Fitting a nanobody to a helical face of acyl carrier protein

How does a binder cover a surface where oily and charged side chains sit side by side? This site on a bacterial acyl carrier protein is mostly helical, with phenylalanine, methionine and valine lying among lysines, arginines and acids. Burying the nonpolar groups is generally rewarding, but polar groups that lose their water need new partners.

The target sequence is: MNHERVFMLNKIKSAIAKQLSLDVSEVHDDSLIIDDLGADSLDAVELLMELEDQFGVSIPDEDVSELKTVLDIDHYIELKRNENRGNL

The starting nanobody is: DVQLVESGGGLVQPGGSLRLSCAASGFTLRIDAMGWFRQAPGKEREFIGAIDVTTDIPYYEVSEKGRFTISRDNSKNTLYLQMNSLRPEDTAVYYCAALVTDSSGDSEVYWGQGTLVTVSS

Structure prediction before any mutation:
């Protein structure tokens, strides 16, 4: 098990739960942000903006359609953090 | 390097409470988050929760909501785990962990030695 990812994934789940006013127990790796967790389009945008702030990444509008599940978001943030480290 | 030393473990009856402490030392390391894990006999080490060091915002794994509270004392560089309403299933070695990111952006987790909590009649 990669314990660094355990910290990150749980931080992401907590942020999702907070932004959508959910109990963190409702947020699973395969949860669909819209269909399972009940986010509308505005909720999704606000969530992604919060994640950009917390993790220091940028999420261009053209990438938003790829981020459907909690795990999609987790993988995307990890990818973008690696790109930021590579650009420094 | 970061050194993490847990204390406060012991034997407690079901329904009891314990407060675990983790003292961090190491003046050259930047810690991003501090957290608690536990490992029961024959099980994988599992995440309990953590606190982001910059924001002081805690976040938790699901199953222990409401019974466990994570806090930190900045003046002493100490992490706490308050455990209430303890059950025999909470018996485990409890580990303090620190998520550290170096100047290259690589992340690493540092571990304490663990403190044993036994919940039994």
């Amino acid at each position: 098990m990669n314990h660094e990812r355990v910290f990150m994934l749980n931080k992401i789940k907590s942020a999702i739960a907070k932004q959508l006013s959910l109990d963190v127990s409702e947020v699973h790796d395969d949860s669909l942000i819209i269909d399972d967790l009940g986010a509308d389009s505005l909720d999704a945008v606000e969530l992604l903006m919060e994640l950009e702030d917390q993790f220091g990444v940028s999420i261009p509008d053209e990438d938003v359609s790829e981020l459907k599940t909690v795990l999609d978001i987790d993988h995307y943030i990890e990818l973008k953090r690696n790109e930021n480290r590579g650009n420094l | 390097d970061v050194q993490l030393v847990e204390s406060g473990g012991g034997l407690v009856q079901p329904g009891g409470s314990l407060r675990l402490s983790c003292a961090a030392s190491g003046f050259t390391l930047r810690i991003d988050a501090m957290g608690w894990f536990r490992q029961a006999p024959g099980k994988e080490r599992e995440f309990i929760g953590a606190i982001d060091v910059t924001t002081d915002i805690p976040y938790y794994e699901v199953s222990e909501k409401g019974r466990f509270t994570i806090s930190r004392d900045n003046s002493k560089n100490t992490l706490y785990l308050q455990m209430n309403s303890l059950r025999p299933e909470d018996t485990a070695v409890y580990y303090c962990a620190a998520l550290v990111t170096d100047s290259s952006g690589d992340s690493e987790v540092y571990w304490g030695q663990g403190t044993l909590v036994t919940v039994s009649s």

Residues are numbered sequentially along each chain, not by an antibody scheme. All structures here are modeled, and every verdict on binding is a prediction drawn from them, not a measurement.

At the start, binder A33, F37, A50, A97, L99 and V109 surround target F7, while binder D52 forms a salt bridge with target K11. Each variant is built on and compared with the current lead, initially this design.

1. What does D32Q/Y59I/S104R/S107Y, spread over all three CDR loops, do? It is computed to be favorable and becomes the current lead. In CDR2, I59 keeps tyrosine's contacts with target N10 and S14, trading K11 for K13 and V24. In CDR3, Y107 lies against target E4, M8 and R81, a patch serine hardly reaches. Binder Q32 and R104 stay peripheral. The pose shifts, and binder T55 gains a hydrogen bond to target S14. Better packing plausibly helps, though this variant cannot credit any one replacement.

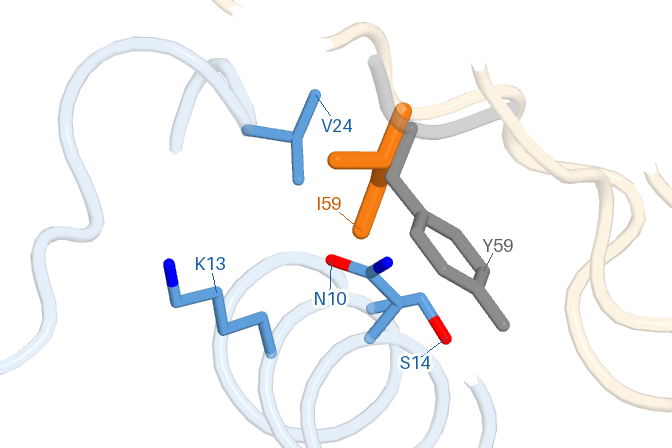
Y59I is shown with the old binder laid onto the new pose, the old side chain gray, the new one orange, and target N10, K13, S14 and V24 blue. Here and below, any dashes link polar atoms that lie close in one sampled model; the text counts only contacts that most of the models share.

2. How does T54E/I59F/D106Q fare? This variant is computed to be strongly unfavorable. In CDR3, Q106 gives up aspartate's salt bridge to target R85. In CDR2, F59 keeps target N10 and V24 but loses K13 and S14, and E54 only grazes target K11. A flat ring may fit position 59 less well than branched isoleucine.

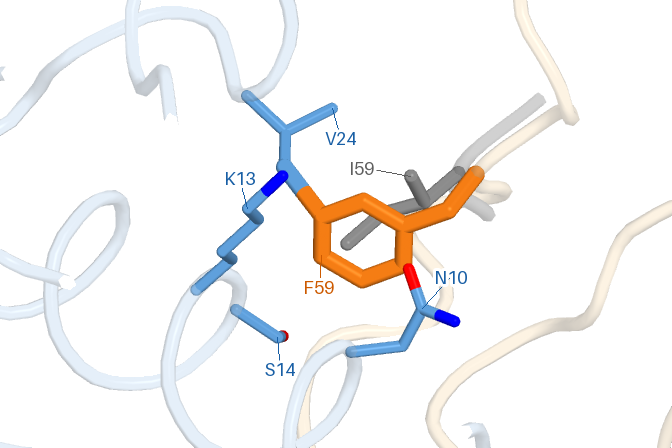
I59F is shown with target N10, K13, S14 and V24.

3. What follows from D52E/I59Y/D106N/Y107T? The result is computed to be highly unfavorable. No reliable pose emerges, so the new contacts are unknown. In the current lead, binder D52 and D106 pair with target K11 and R85. Lengthening one acid and neutralizing the other could disturb those bridges, but the packing residues at 59 and 107 change too.

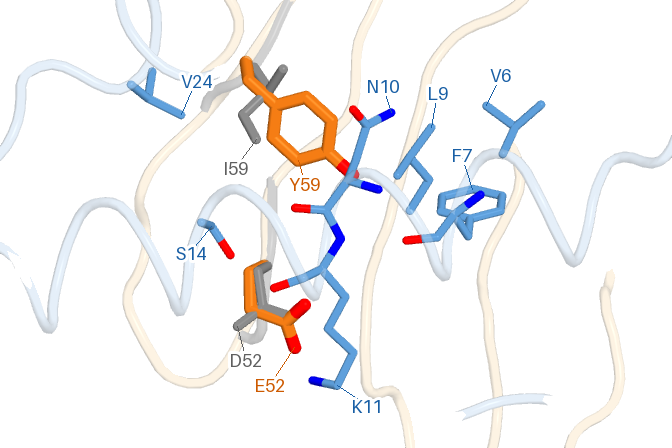
I59Y and D52E are laid onto the earlier pose, near target N10, K11, S14 and V24.

4. What about D106R alone, a charge reversal in CDR3? Its effect is computed to be about neutral, and the current lead stays. The salt bridge to target R85 gives way to two neighboring positive charges. That bridge apparently contributes little, perhaps because water screens the charges.

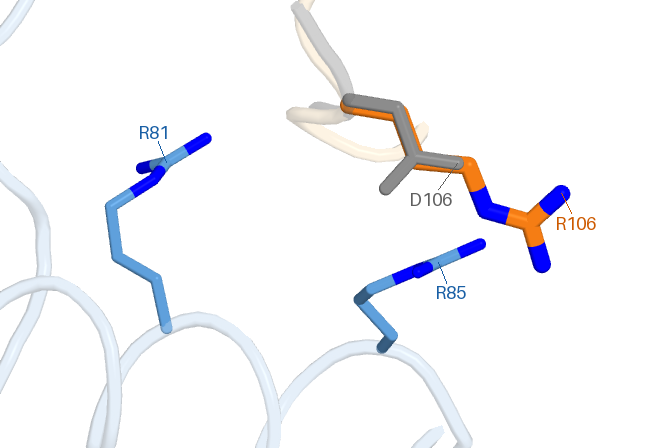
D106R appears beside target R81 and R85.

5. How does D52N/T54R/I57N/D106N compare? It is computed to be unfavorable by a wide margin, and the binder cannot be placed with confidence. Gone are the acids that pair with target K11 and R85, and the CDR2 isoleucine that rests on target K18 and V24. Since position 106 tolerates charge reversal, the CDR2 replacements are the likelier cause.

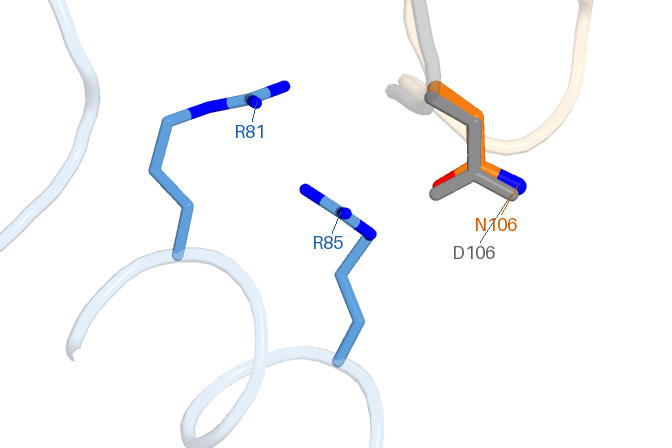
D106N is laid onto the earlier pose, beside target R81 and R85.

6. What happens with I57V/I59L/G105A/D106F? Together they are computed to be strongly unfavorable. The shorter V57 loses target K18 and V24, L59 loses target K13 and S14, and A105 lacks glycine's backbone hydrogen bond to target R81. Binder F106 swaps a salt bridge for packing against target R85 and L88. Even conservative replacements seem able to loosen CDR2, although the CDR3 changes may share the cost.

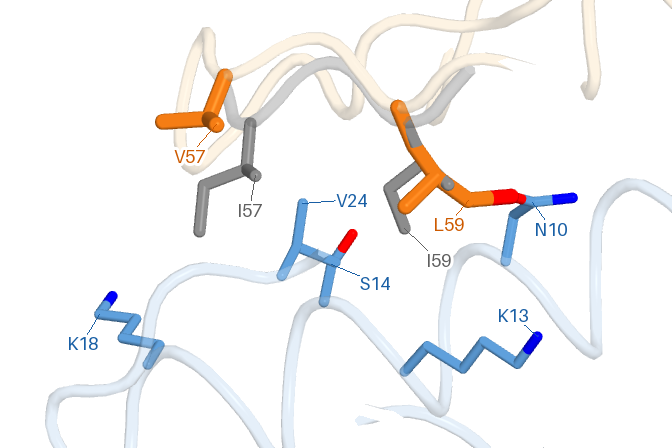
I59L and I57V are shown with target N10, K13, S14, K18 and V24.

7. Where does T54I/I59Y/R104S/Y107S leave the design? The change is computed to be very unfavorable, with no dependable pose. Three positions revert to their starting residues, removing the isoleucine that meets target K13 and V24 and the ring that covers target E4, M8 and R81. Those losses may matter, as may the added nonpolar side chain at binder position 54.

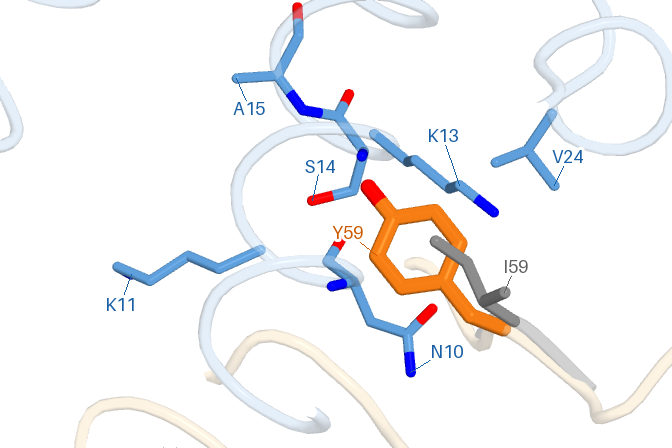
I59Y is laid onto the earlier pose, near target N10, K13, S14 and V24.

8. What is the effect of P58M/Y107R/V109W? It is computed to be heavily unfavorable, and the modeled complex is too uncertain to read. In the current lead, CDR3 residue V109 sits against target H3, E4 and F7, where tryptophan may be too large. Arginine at 107 would bring positive charge near target R81, and losing proline could relax CDR2.

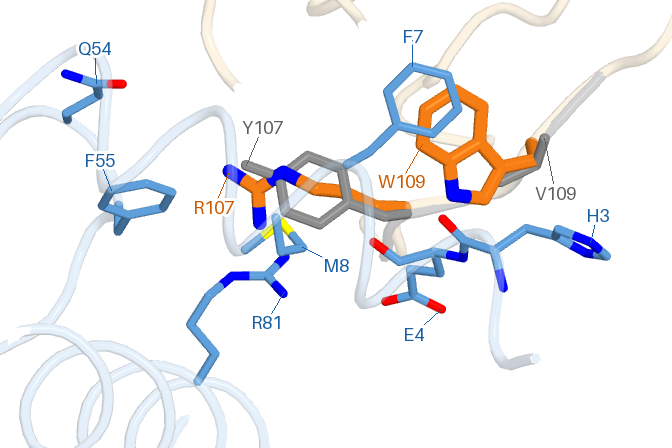
Y107R and V109W are laid onto the earlier pose, near target H3, E4, F7, M8 and R81.

9. How does A33T/A98V/L99N/Y107E turn out? This set is computed to be sharply unfavorable and yields no trustworthy pose. Binder A33 and L99 both touch target F7 in the current lead, and more polar replacements may suit that ring poorly. Glutamate at 107 could also repel target E4.

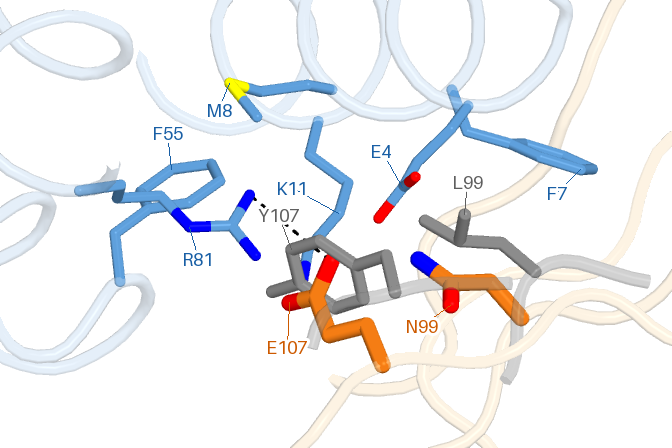
Y107E and L99N are shown with target E4, F7, M8, K11, F55 and R81.

10. What does Y107L do by itself? Leucine here is computed to be unfavorable. It preserves tyrosine's packing against target M8 and R81 but no longer reaches E4. Covering less of this patch, with no new contact in exchange, is the probable cost.

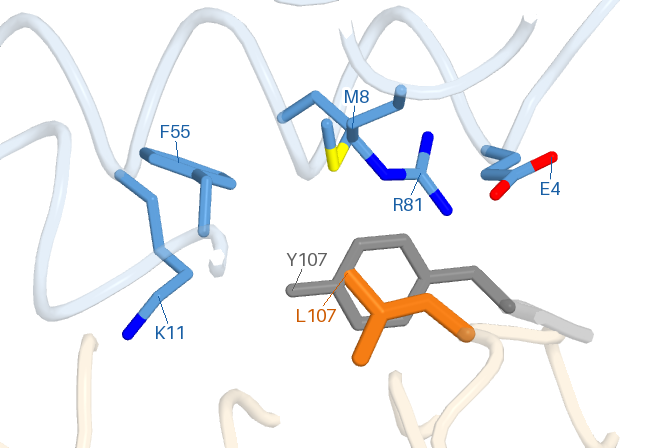
Y107L appears among target E4, M8, K11, F55 and R81.

11. And V109Q by itself? This replacement is computed to be strongly unfavorable, leaving no convincing pose. Valine offers a compact nonpolar surface to target H3, E4 and F7. Glutamine is longer and ends in an amide that needs hydrogen bonds, which the space beside target F7 probably cannot supply.

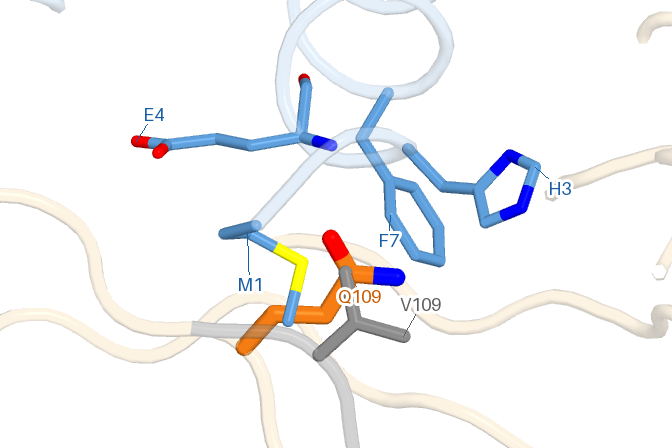
V109Q is shown with target M1, H3, E4 and F7.

12. What comes of L29F/Q32D/I59Y/R104G? The combination is computed to be unfavorable. In CDR1, F29 and D32 make no lasting contact, and G104 in CDR3 only brushes target R85, as arginine does. Binder Y59 regains target K11 at the expense of K13 and V24, while binder T55 loses target S14 and K18. This return toward the starting CDR2 arrangement may explain the decline.

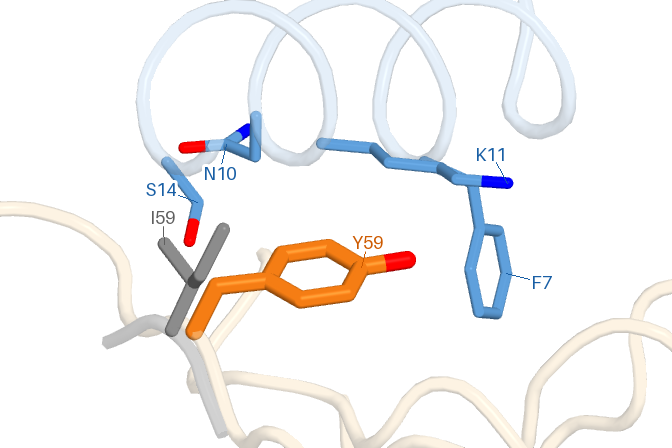
I59Y is shown near target F7, N10, K11 and S14, with the old binder laid onto the new pose.

13. How does A97V/L99F/Y107F/V109A, all within CDR3, perform? It is computed to be highly unfavorable, and no pose is credible. Binder positions 97, 99 and 109 all meet target F7 in the current lead. They stay nonpolar, but two grow and one shrinks, suggesting that shape matters as well as oiliness. Position 107 also loses its hydroxyl.

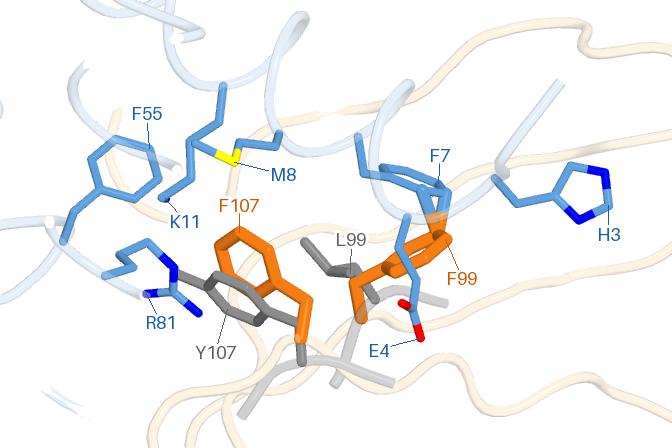
Y107F and L99F appear near target E4, F7, M8, F55 and R81.

14. What does I59Y do on its own? The reversion is computed to be unfavorable. Tyrosine still meets target N10, K13 and V24 but loses S14. Elsewhere, framework F47 parts from target N10, and binder G105 loses its hydrogen bond to target R81. This isolates a preference for isoleucine, perhaps because the larger ring changes how the binder sits on the helix.

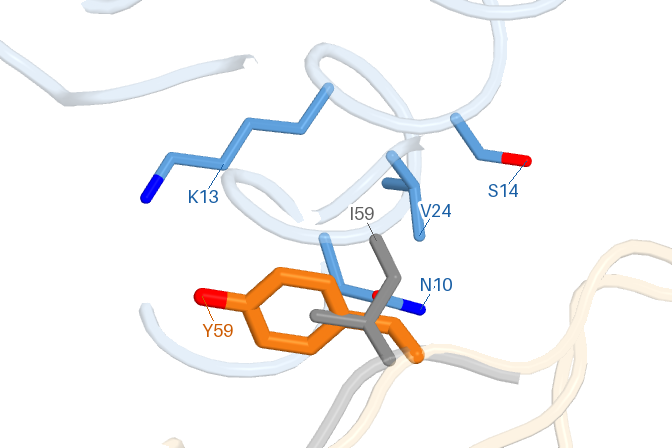
I59Y is shown with target N10, K13, S14 and V24.

15. What happens with A33M in CDR1? Methionine is computed to be favorable, and this variant becomes the current lead. Alanine touches only target F7, whereas the longer, flexible side chain also lies along N10 and K11. New hydrogen bonds join binder D52 to target S14 and binder T54 to target K11, though some contacts lapse, including binder I59 with target K13. Methionine likely fills space that alanine leaves open.

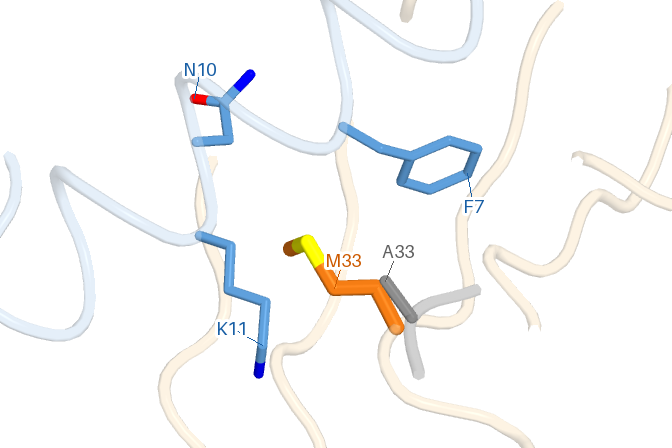
A33M appears beside target F7, N10 and K11.

16. How does Q32L/L99I/Y107T fare? The trio is computed to be favorable and is carried forward in the current lead. Binder L32 rests on target K11 and Q54, where glutamine only skims K11. Binder I99 keeps target F7 and adds M8 and K11. The smaller T107 gives up target E4, M8 and a hydrogen bond to Q54, but keeps F55 and forms a backbone hydrogen bond to R81. Binder R30 gains a salt bridge with target D53. Isoleucine may take over some of tyrosine's packing, but the individual contributions are unresolved.

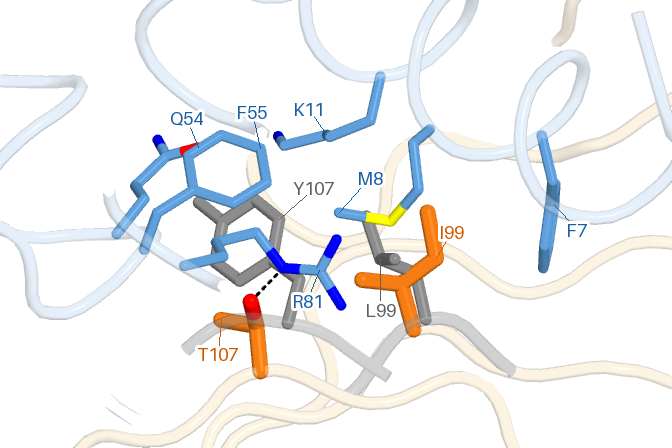
Y107T and L99I are shown near target F7, M8, K11, F55 and R81, with the old binder laid onto the new pose.

17. What follows from T55W/A97Y/G105M? The outcome is computed to be strongly unfavorable. In CDR2, W55 extends beyond target K18 to S14, A15 and E50. In CDR3, Y97 still meets target F7, and M105 settles against target G56, which glycine scarcely reaches. However, binder R30 loses its bonds to target D53, and binder L32 leaves target K11. The added bulk may push CDR1 away.

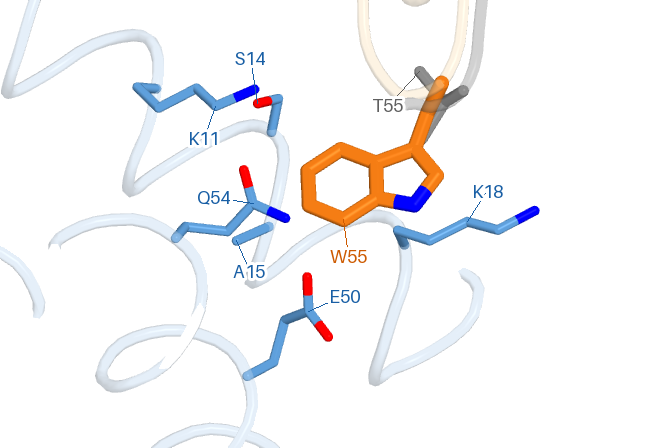
T55W is shown with target K11, S14, A15, K18, E50 and Q54.

18. What does D52Q/T55E/G105L/V109L do? It is computed to be very unfavorable. Binder Q52 touches target K11 without aspartate's salt bridge or its hydrogen bond to S14, and binder E55 loses target K18. Binder L109 keeps target F7 but trades E4 and M8 for H3, while the L105 backbone hydrogen bonds to target R85. The pose shifts, and CDR1 contacts with target D53 and K11 are lost. The missing charge pairs probably outweigh the gains.

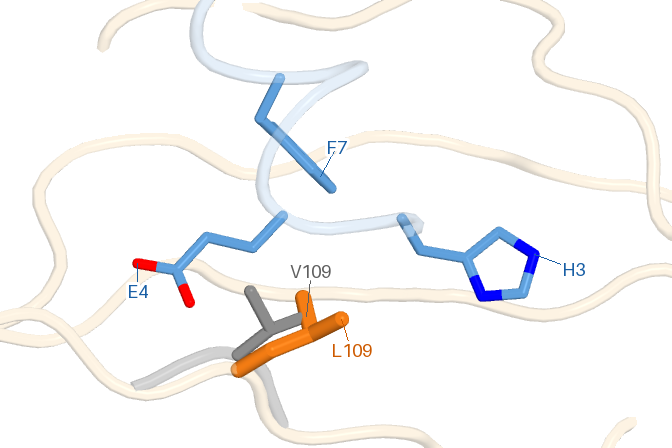
V109L is shown with target H3, E4 and F7, with the old binder laid onto the new pose.

The best design overall is variant 16, computed to be far more favorable than the start, with a confidently predicted interface. It carries D32L/A33M/Y59I/L99I/S104R/S107T.

Its sequence is: DVQLVESGGGLVQPGGSLRLSCAASGFTLRILMMGWFRQAPGKEREFIGAIDVTTDIPIYEVSEKGRFTISRDNSKNTLYLQMNSLRPEDTAVYYCAAIVTDSRGDTEVYWGQGTLVTVSS

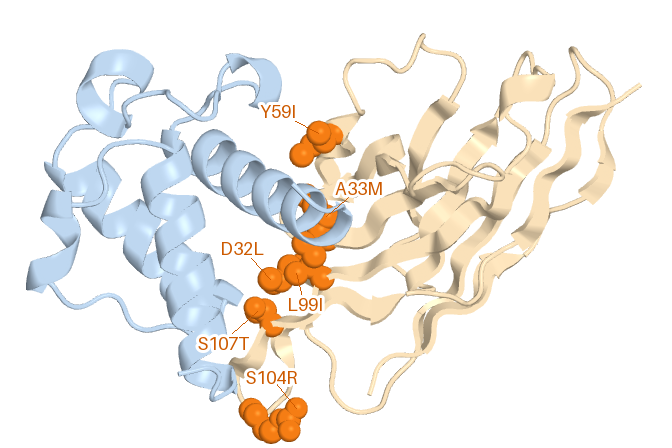
The final complex shows the target in pale blue, the binder in pale orange, and side chains that differ from the start as orange spheres.

What, then, does this target want from a binder? The predictions favor a closely fitted nonpolar cradle around target F7: flexible M33, small A97 and branched I99 and V109, backed by framework F37 and F47. Single replacements support methionine over alanine at 33, valine over glutamine at 109 and, in CDR2, isoleucine over tyrosine at 59. Binder L32, I99 and T107 are supported only as a group.

Around that core, the favored design pairs binder D52 with target K11, binder R30 with target D53 and binder E108 with target R85. None of these bridges is tested alone, although every variant that replaces D52 is predicted to do much worse. Charge at binder position 106 seems to matter little. The predictions argue against polar side chains in the cradle, leucine in place of tyrosine at 107, and added bulk that gains local contact while CDR1 loses its hold.